# Side-chain edits in a nanobody against a Eubacteriales transcriptional repressor

The target is a transcriptional repressor from Eubacteriales, or possibly one domain of it.

Target sequence: MRNIMEKNNIRITNQRRKILEILIENIDTHMSVEDIYNTAKTKNYMIAIPTIYRTMDILAAIGAVTRHDFGEGAAKYEIFIKEKENHCHLVCKNCRKIIEVYGLLPDNLGKRVYEKKGFQSEDCSLKIYGYCKECLSKMKNKQ

Starting nanobody, numbered sequentially rather than by an antibody scheme: EVQLVESGGGVVQPGGSLRLSCVASRIDSGILVRAWYRQTPGNQRDWLATIISGRPPVYADSVKGRFTVSRDNAKNTVYLQMNSLRPEDTALYYCRDFLNNYWGQGTLVTVSS

Every structure and binding outcome below was computed, and none was measured.

## Design 1: T50D

With T50D, predicted affinity was far lower than for the starting nanobody, which remained the parent sequence, the basis for further edits and comparisons. Thr50, in CDR2, had hydrogen-bonded to the backbone of target Ile81 and rested against that residue. The aspartate variant could not be placed reliably on the target. Aspartate lacks threonine's hydroxyl and methyl groups, and its charge was probably costly to bury beside an isoleucine.

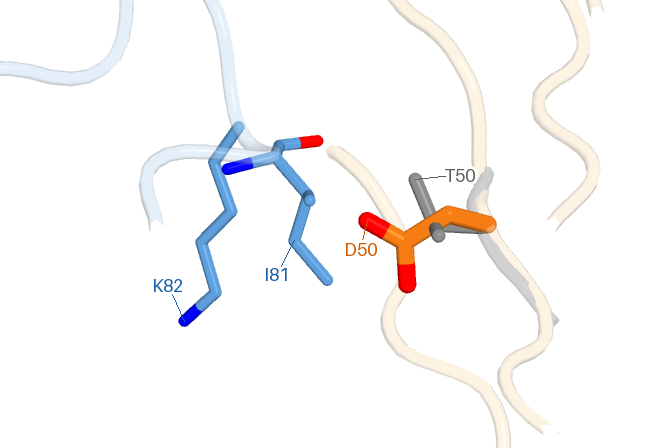
T50D, overlaid on the earlier pose, is shown near target Ile81 and Lys82, with the old side chain gray, the new one orange and target residues blue. Only one of the repeated predictions is pictured each time, with dashes for its possible hydrogen bonds; the description keeps to bonds found in a majority of the models.

## Design 2: S29Y + I52W

S29Y + I52W came out ahead in the prediction and became the parent sequence. In CDR1, Ser29 had touched and hydrogen-bonded to target Arg17, whereas Tyr29 held it through a backbone hydrogen bond. In CDR2, Trp52 kept the isoleucine's contacts with target Ile24 and Ile81 and also reached Ile27.

Elsewhere, binder Arg55 gained a hydrogen bond to the backbone of target Glu25, and binder Asn100 gained one to target Arg16. Binder Thr50 stopped packing against Ile81. A broad indole ring plausibly suited the cluster of isoleucines, but neither edit could be credited individually.

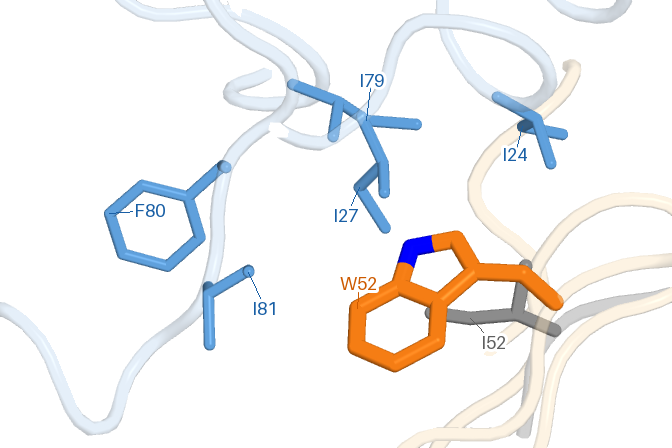
I52W is shown with target Ile24, Ile27, Ile79, Phe80 and Ile81.

## Design 3: F98L

F98L was computed to be unfavorable and was dropped. Phe98, in CDR3, had lain against Ala64 in a target loop, and with leucine the binding arrangement became uncertain. Both residues are hydrophobic, so the difference may have been one of shape, with a flat ring covering this small residue better than a branched chain could.

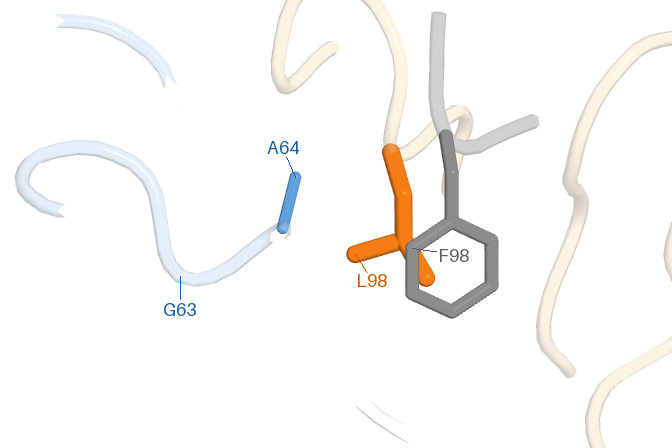
F98L is shown beside target Gly63 and Ala64.

## Design 4: L99K

The L99K design was predicted to bind far more weakly than the parent sequence. Leu99, in CDR3, had nestled against Thr13, Arg16 and Arg17 of a target helix, with a backbone hydrogen bond to Arg16. No dependable complex emerged for lysine. Its positive charge would have been unwelcome beside the arginines, a likely reason for the loss, and leucine was retained.

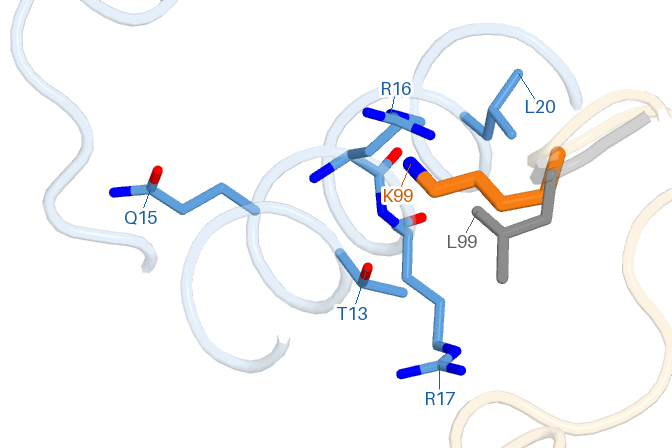
L99K, superimposed on the earlier pose, is shown with target Thr13, Gln15, Arg16, Arg17 and Leu20.

## Design 5: L99F

L99F came out far behind in the prediction and was not kept. Phenylalanine preserved the nonpolar character of the leucine that had met target Thr13, Arg16 and Arg17, yet the model could not settle on a placement for this binder. The contacts did not explain why.

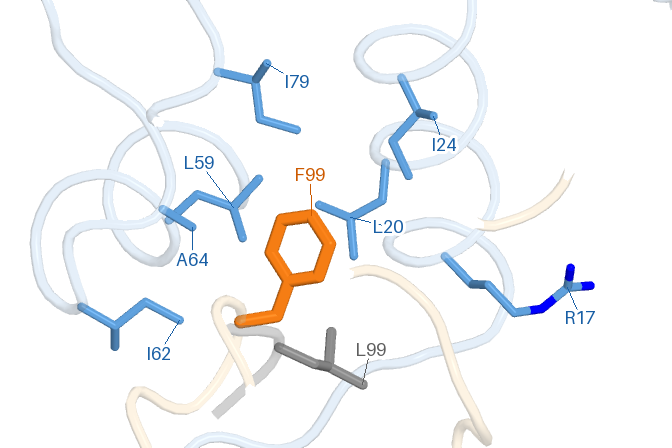
L99F is shown with target Arg17, Leu20, Ile24, Leu59, Ile62, Ala64 and Ile79.

## Design 6: F98T

Predicted affinity was much lower with F98T, leaving the parent sequence unchanged. The ring that had covered target Ala64 gave way to a short, partly polar side chain, and the docking became unreliable. Together with the leucine result, this suggested that position 98 needed a broad nonpolar surface.

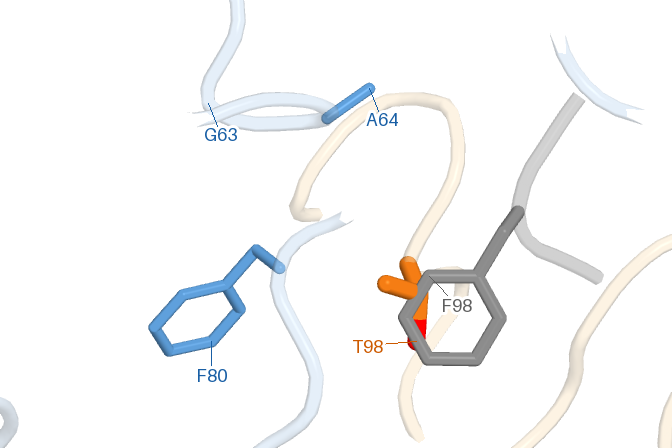
F98T is shown near target Gly63, Ala64 and Phe80.

## Design 7: V33L

V33L was computed to be favorable and was carried forward. Val33, in CDR1, had touched Ile24 on a target helix, while Leu33 instead reached Ile79 on a target strand. Binder Thr50 also gained contact with target Phe80, and binder Val58 with target Lys82. Leucine's extra length may have let it meet a more distant hydrophobic surface and seat the nanobody more closely along the strand and the loop after it.

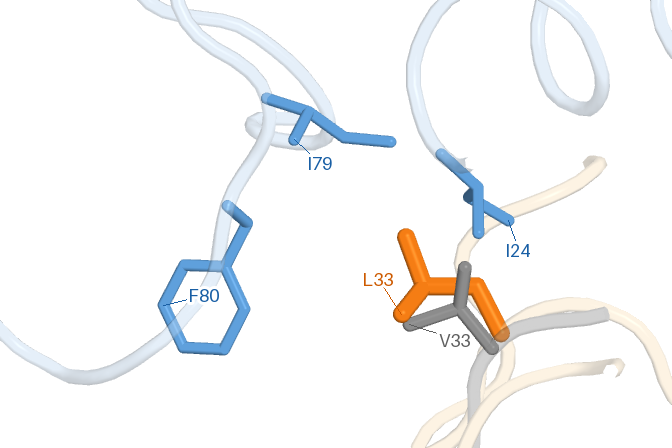
V33L is shown with target Ile24, Ile79 and Phe80.

## Design 8: F98L

In the parent sequence that now carried Leu33, F98L gave far lower predicted affinity and was discarded again. Phe98 had by this point spread across target Gly63, Ala64 and Phe80, and leucine left no trustworthy model of the complex. The ring probably did two jobs that leucine could not match, lying flat over small loop residues and meeting another aromatic side chain.

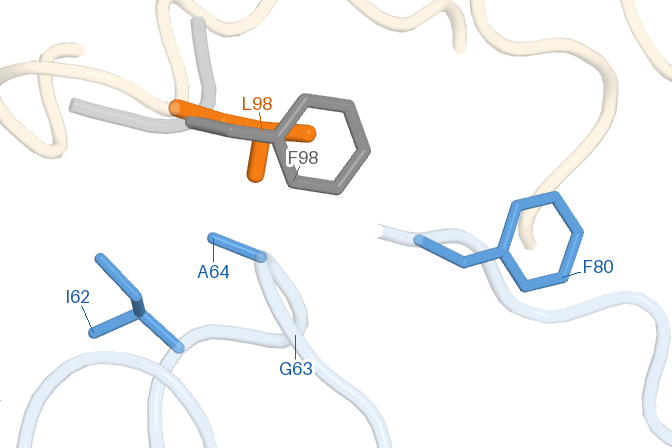
F98L is shown with target Ile62, Gly63, Ala64 and Phe80.

## Design 9: R96Y

The R96Y design was predicted to bind much more weakly, so arginine stayed. Arg96, in CDR3, had hydrogen-bonded to the backbone of target Ile62, a residue that Tyr96 only grazed. The nanobody shifted, losing the backbone hydrogen bond from its Tyr29 to target Arg17 and the contacts of its framework Trp47 with target Phe80 and Glu83. Arginine's long, flexible hydrogen-bond donor may therefore have helped to position the whole binder, a role the stiffer tyrosine did not fill.

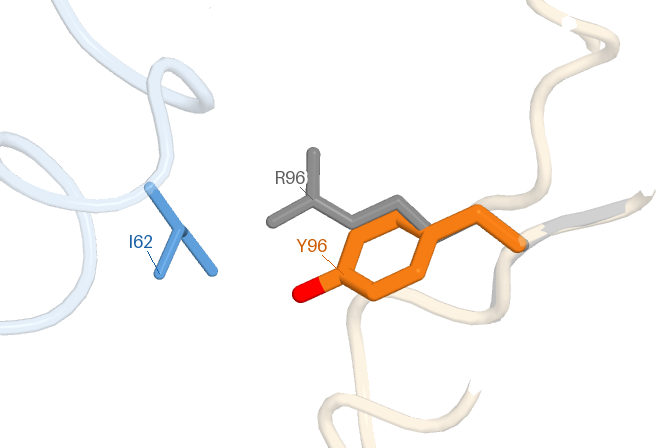
R96Y is shown near target Ile62, with the old binder overlaid on the new pose.

## Design 10: R55M

R55M was computed to be strongly unfavorable and was set aside. Arg55, in CDR2, had hydrogen-bonded to the backbone of target Ile24 and Glu25 at the end of a helix while leaning on Ile27. With methionine, the binder's position was poorly defined. Methionine offers a long nonpolar chain but cannot donate side-chain hydrogen bonds, which suggested that arginine's polar tip mattered. The exposed carbonyls at a helix end are natural partners for such a group.

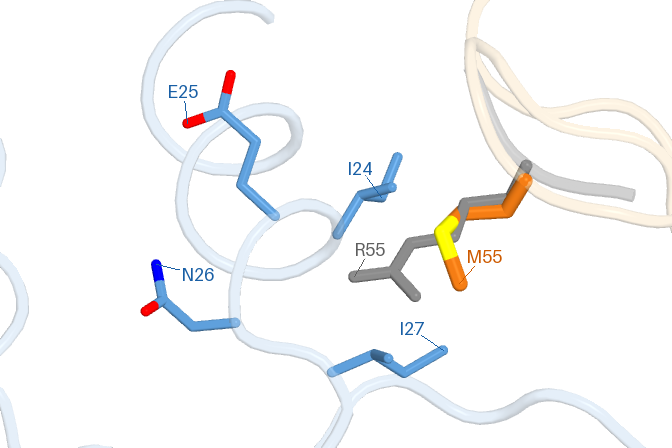
R55M is shown with target Ile24, Glu25, Asn26 and Ile27.

## Design 11: V58Y

Predicted affinity was higher with V58Y, which entered the parent sequence. Val58, in CDR2, had touched only target Lys82, whereas Tyr58 lay against both Ile81 and Lys82. An aromatic ring can cover an isoleucine and the aliphatic stem of a lysine, and this broader coverage of the loop probably accounted for the gain.

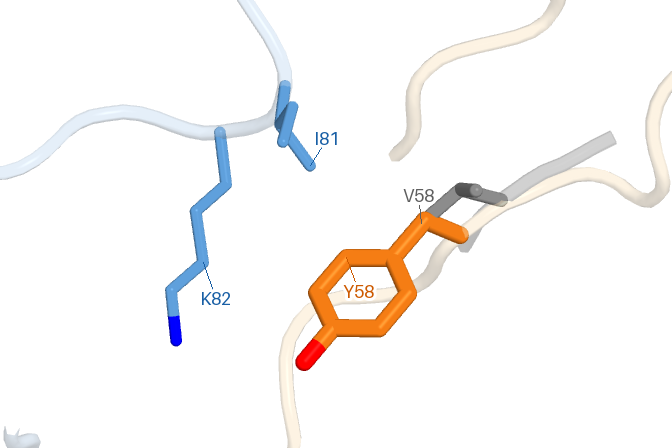
V58Y is shown beside target Ile81 and Lys82.

## Design 12: W52I

The reversion W52I left predicted affinity about the same, and tryptophan was retained. Ile52 met target Ile24, Ile27 and Ile81 just as Trp52 had. Binder Tyr37 lost a hydrogen bond to target Glu83, binder Tyr58 lost contact with Lys82, and binder Asp61 came near the like-charged target Glu85, all without a clear net cost.

In this background, either hydrophobic residue seemed adequate for the isoleucine cluster. Because other positions had changed since design 2, the result did not establish which edit had driven that earlier gain.

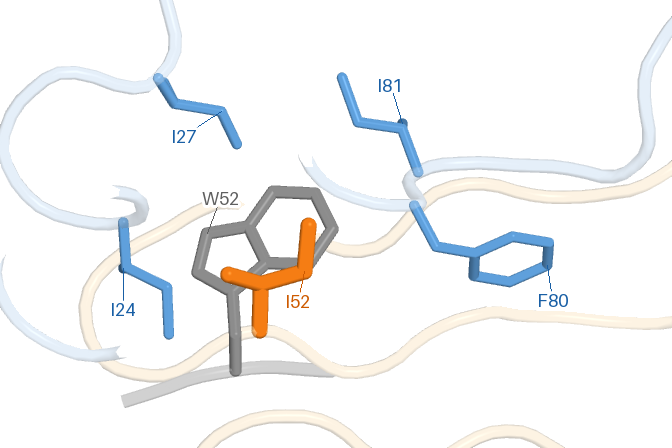
W52I is shown with target Ile24, Ile27, Phe80 and Ile81.

## Design 13: L32I

L32I was computed to be roughly neutral and was not adopted. Both isomers of this CDR1 residue rested against target Arg17 and Leu20. The exposed face of the helix apparently accepted a medium-sized nonpolar side chain with either branching pattern.

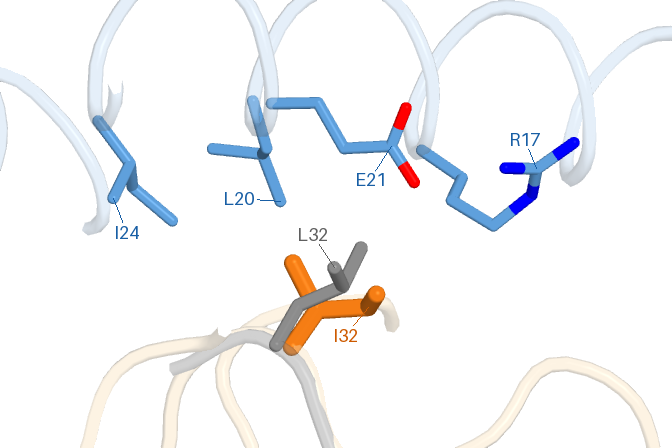
L32I is shown with target Arg17, Leu20, Glu21 and Ile24.

## Design 14: S53T

S53T came out about level with the parent sequence in the prediction, and serine stayed. At this CDR2 position, serine and threonine each made only glancing contact with target Ile24. The added methyl group probably lay too far toward the edge of the interface to matter.

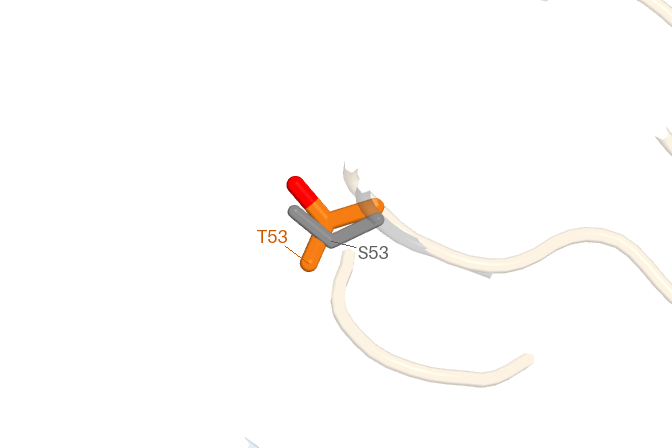
S53T is shown with no target residue near enough to be drawn.

## Design 15: G54L + F98L

The combination G54L + F98L was predicted to bind far more weakly, and neither edit was kept. Gly54, in CDR2, had made no consistent target contact, while Phe98 had covered target Gly63, Ala64 and Phe80. The variant had no well-defined bound arrangement. Since F98L had already been unfavorable alone, losing the ring could have been enough, and the effect of G54L remained unknown.

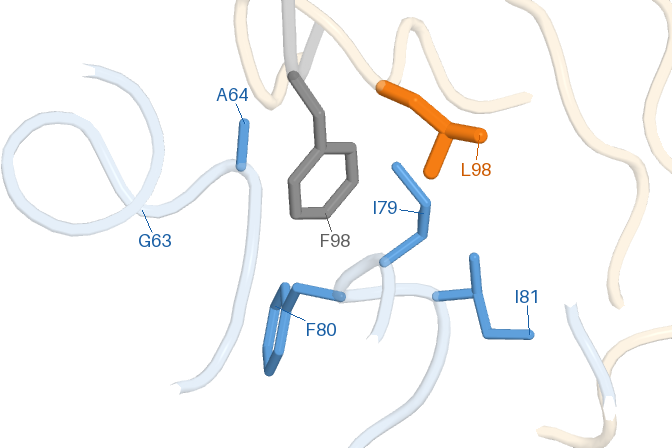
F98L is shown with target Gly63, Ala64, Ile79, Phe80 and Ile81.

## Design 16: L99F

Made in the current parent sequence, L99F was predicted to bind more tightly and was carried forward. Leu99 had touched target Thr13, Arg16, Arg17 and Leu20. Phe99 gave up Leu20 but kept the others, along with the backbone hydrogen bond to Arg16. An aromatic face can associate favorably with arginine side chains, although the contacts alone did not explain the gain.

The same edit had been strongly unfavorable in design 5, before V33L and V58Y were present. Those edits may have steadied the complex enough to accommodate the ring, but their separate roles in this reversal were not tested.

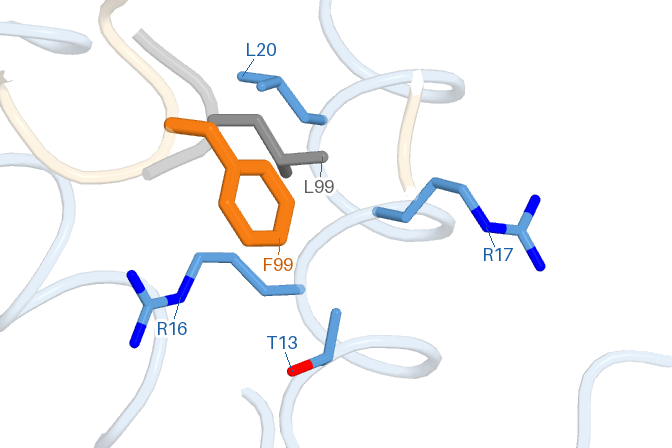
L99F is shown with target Thr13, Arg16, Arg17 and Leu20.

## Design 17: D28E

D28E made no appreciable difference to predicted affinity and was not retained. Asp28, in CDR1, had only brushed target Thr13, and Glu28 made no steady contact. Lengthening an acidic side chain at the rim apparently changed little.

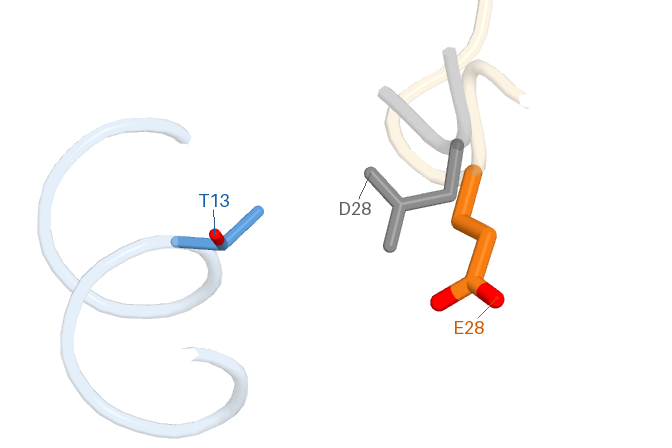
D28E is shown near target Thr13.

## The final design

The best sequence was design 16, carrying S29Y + V33L + I52W + V58Y + L99F. Its predicted affinity was far higher than that of the starting nanobody, and its interface was modelled with confidence.

Final sequence: EVQLVESGGGVVQPGGSLRLSCVASRIDYGILLRAWYRQTPGNQRDWLATIWSGRPPYYADSVKGRFTVSRDNAKNTVYLQMNSLRPEDTALYYCRDFFNNYWGQGTLVTVSS

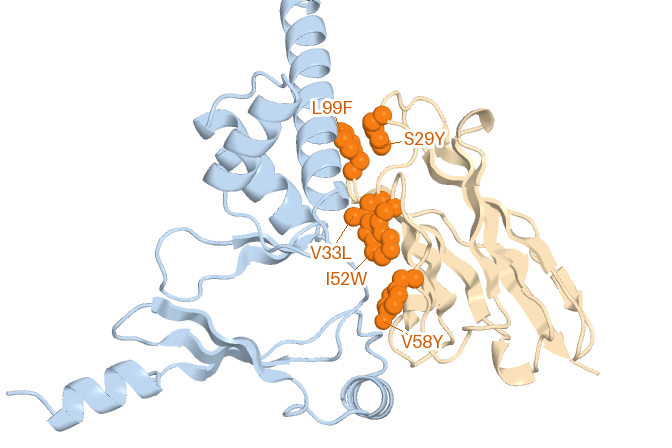
The final complex is shown with the target pale blue, the binder pale orange and the side chains that differ from the start as orange spheres.

## What the predictions favored for this target

The predictions favored a hydrophobic center on the binder. Phe98 covered target Gly63, Ala64 and Phe80, beside Leu33, which reached Ala64, Ile79 and Phe80. Position 52 accepted tryptophan or isoleucine against target Ile24, Ile27 and Ile81, and position 58 did better with tyrosine than valine along Ile81 and Lys82. Against the helix bearing target Arg16 and Arg17, position 32 took leucine or isoleucine, while position 99 preferred phenylalanine only once Leu33 and Tyr58 were present.

Hydrogen bonds to the target backbone appeared to hold this surface in register: binder Thr50 to Ile81, Arg55 to Ile24 and Glu25, and Arg96 to Ile62. Binder Tyr37, Trp47, Asn100 and Asn101 added contacts but were never edited, and conservative changes at peripheral positions 28 and 53 had little effect.

The predictions argued against an acid at binder position 50, a positive charge at 99 beside the target's arginines, and smaller nonaromatic residues at 98. They also disfavored trading arginine for methionine at 55 or for tyrosine at 96, where hydrogen bonding to the backbone seemed to count for more than nonpolar bulk.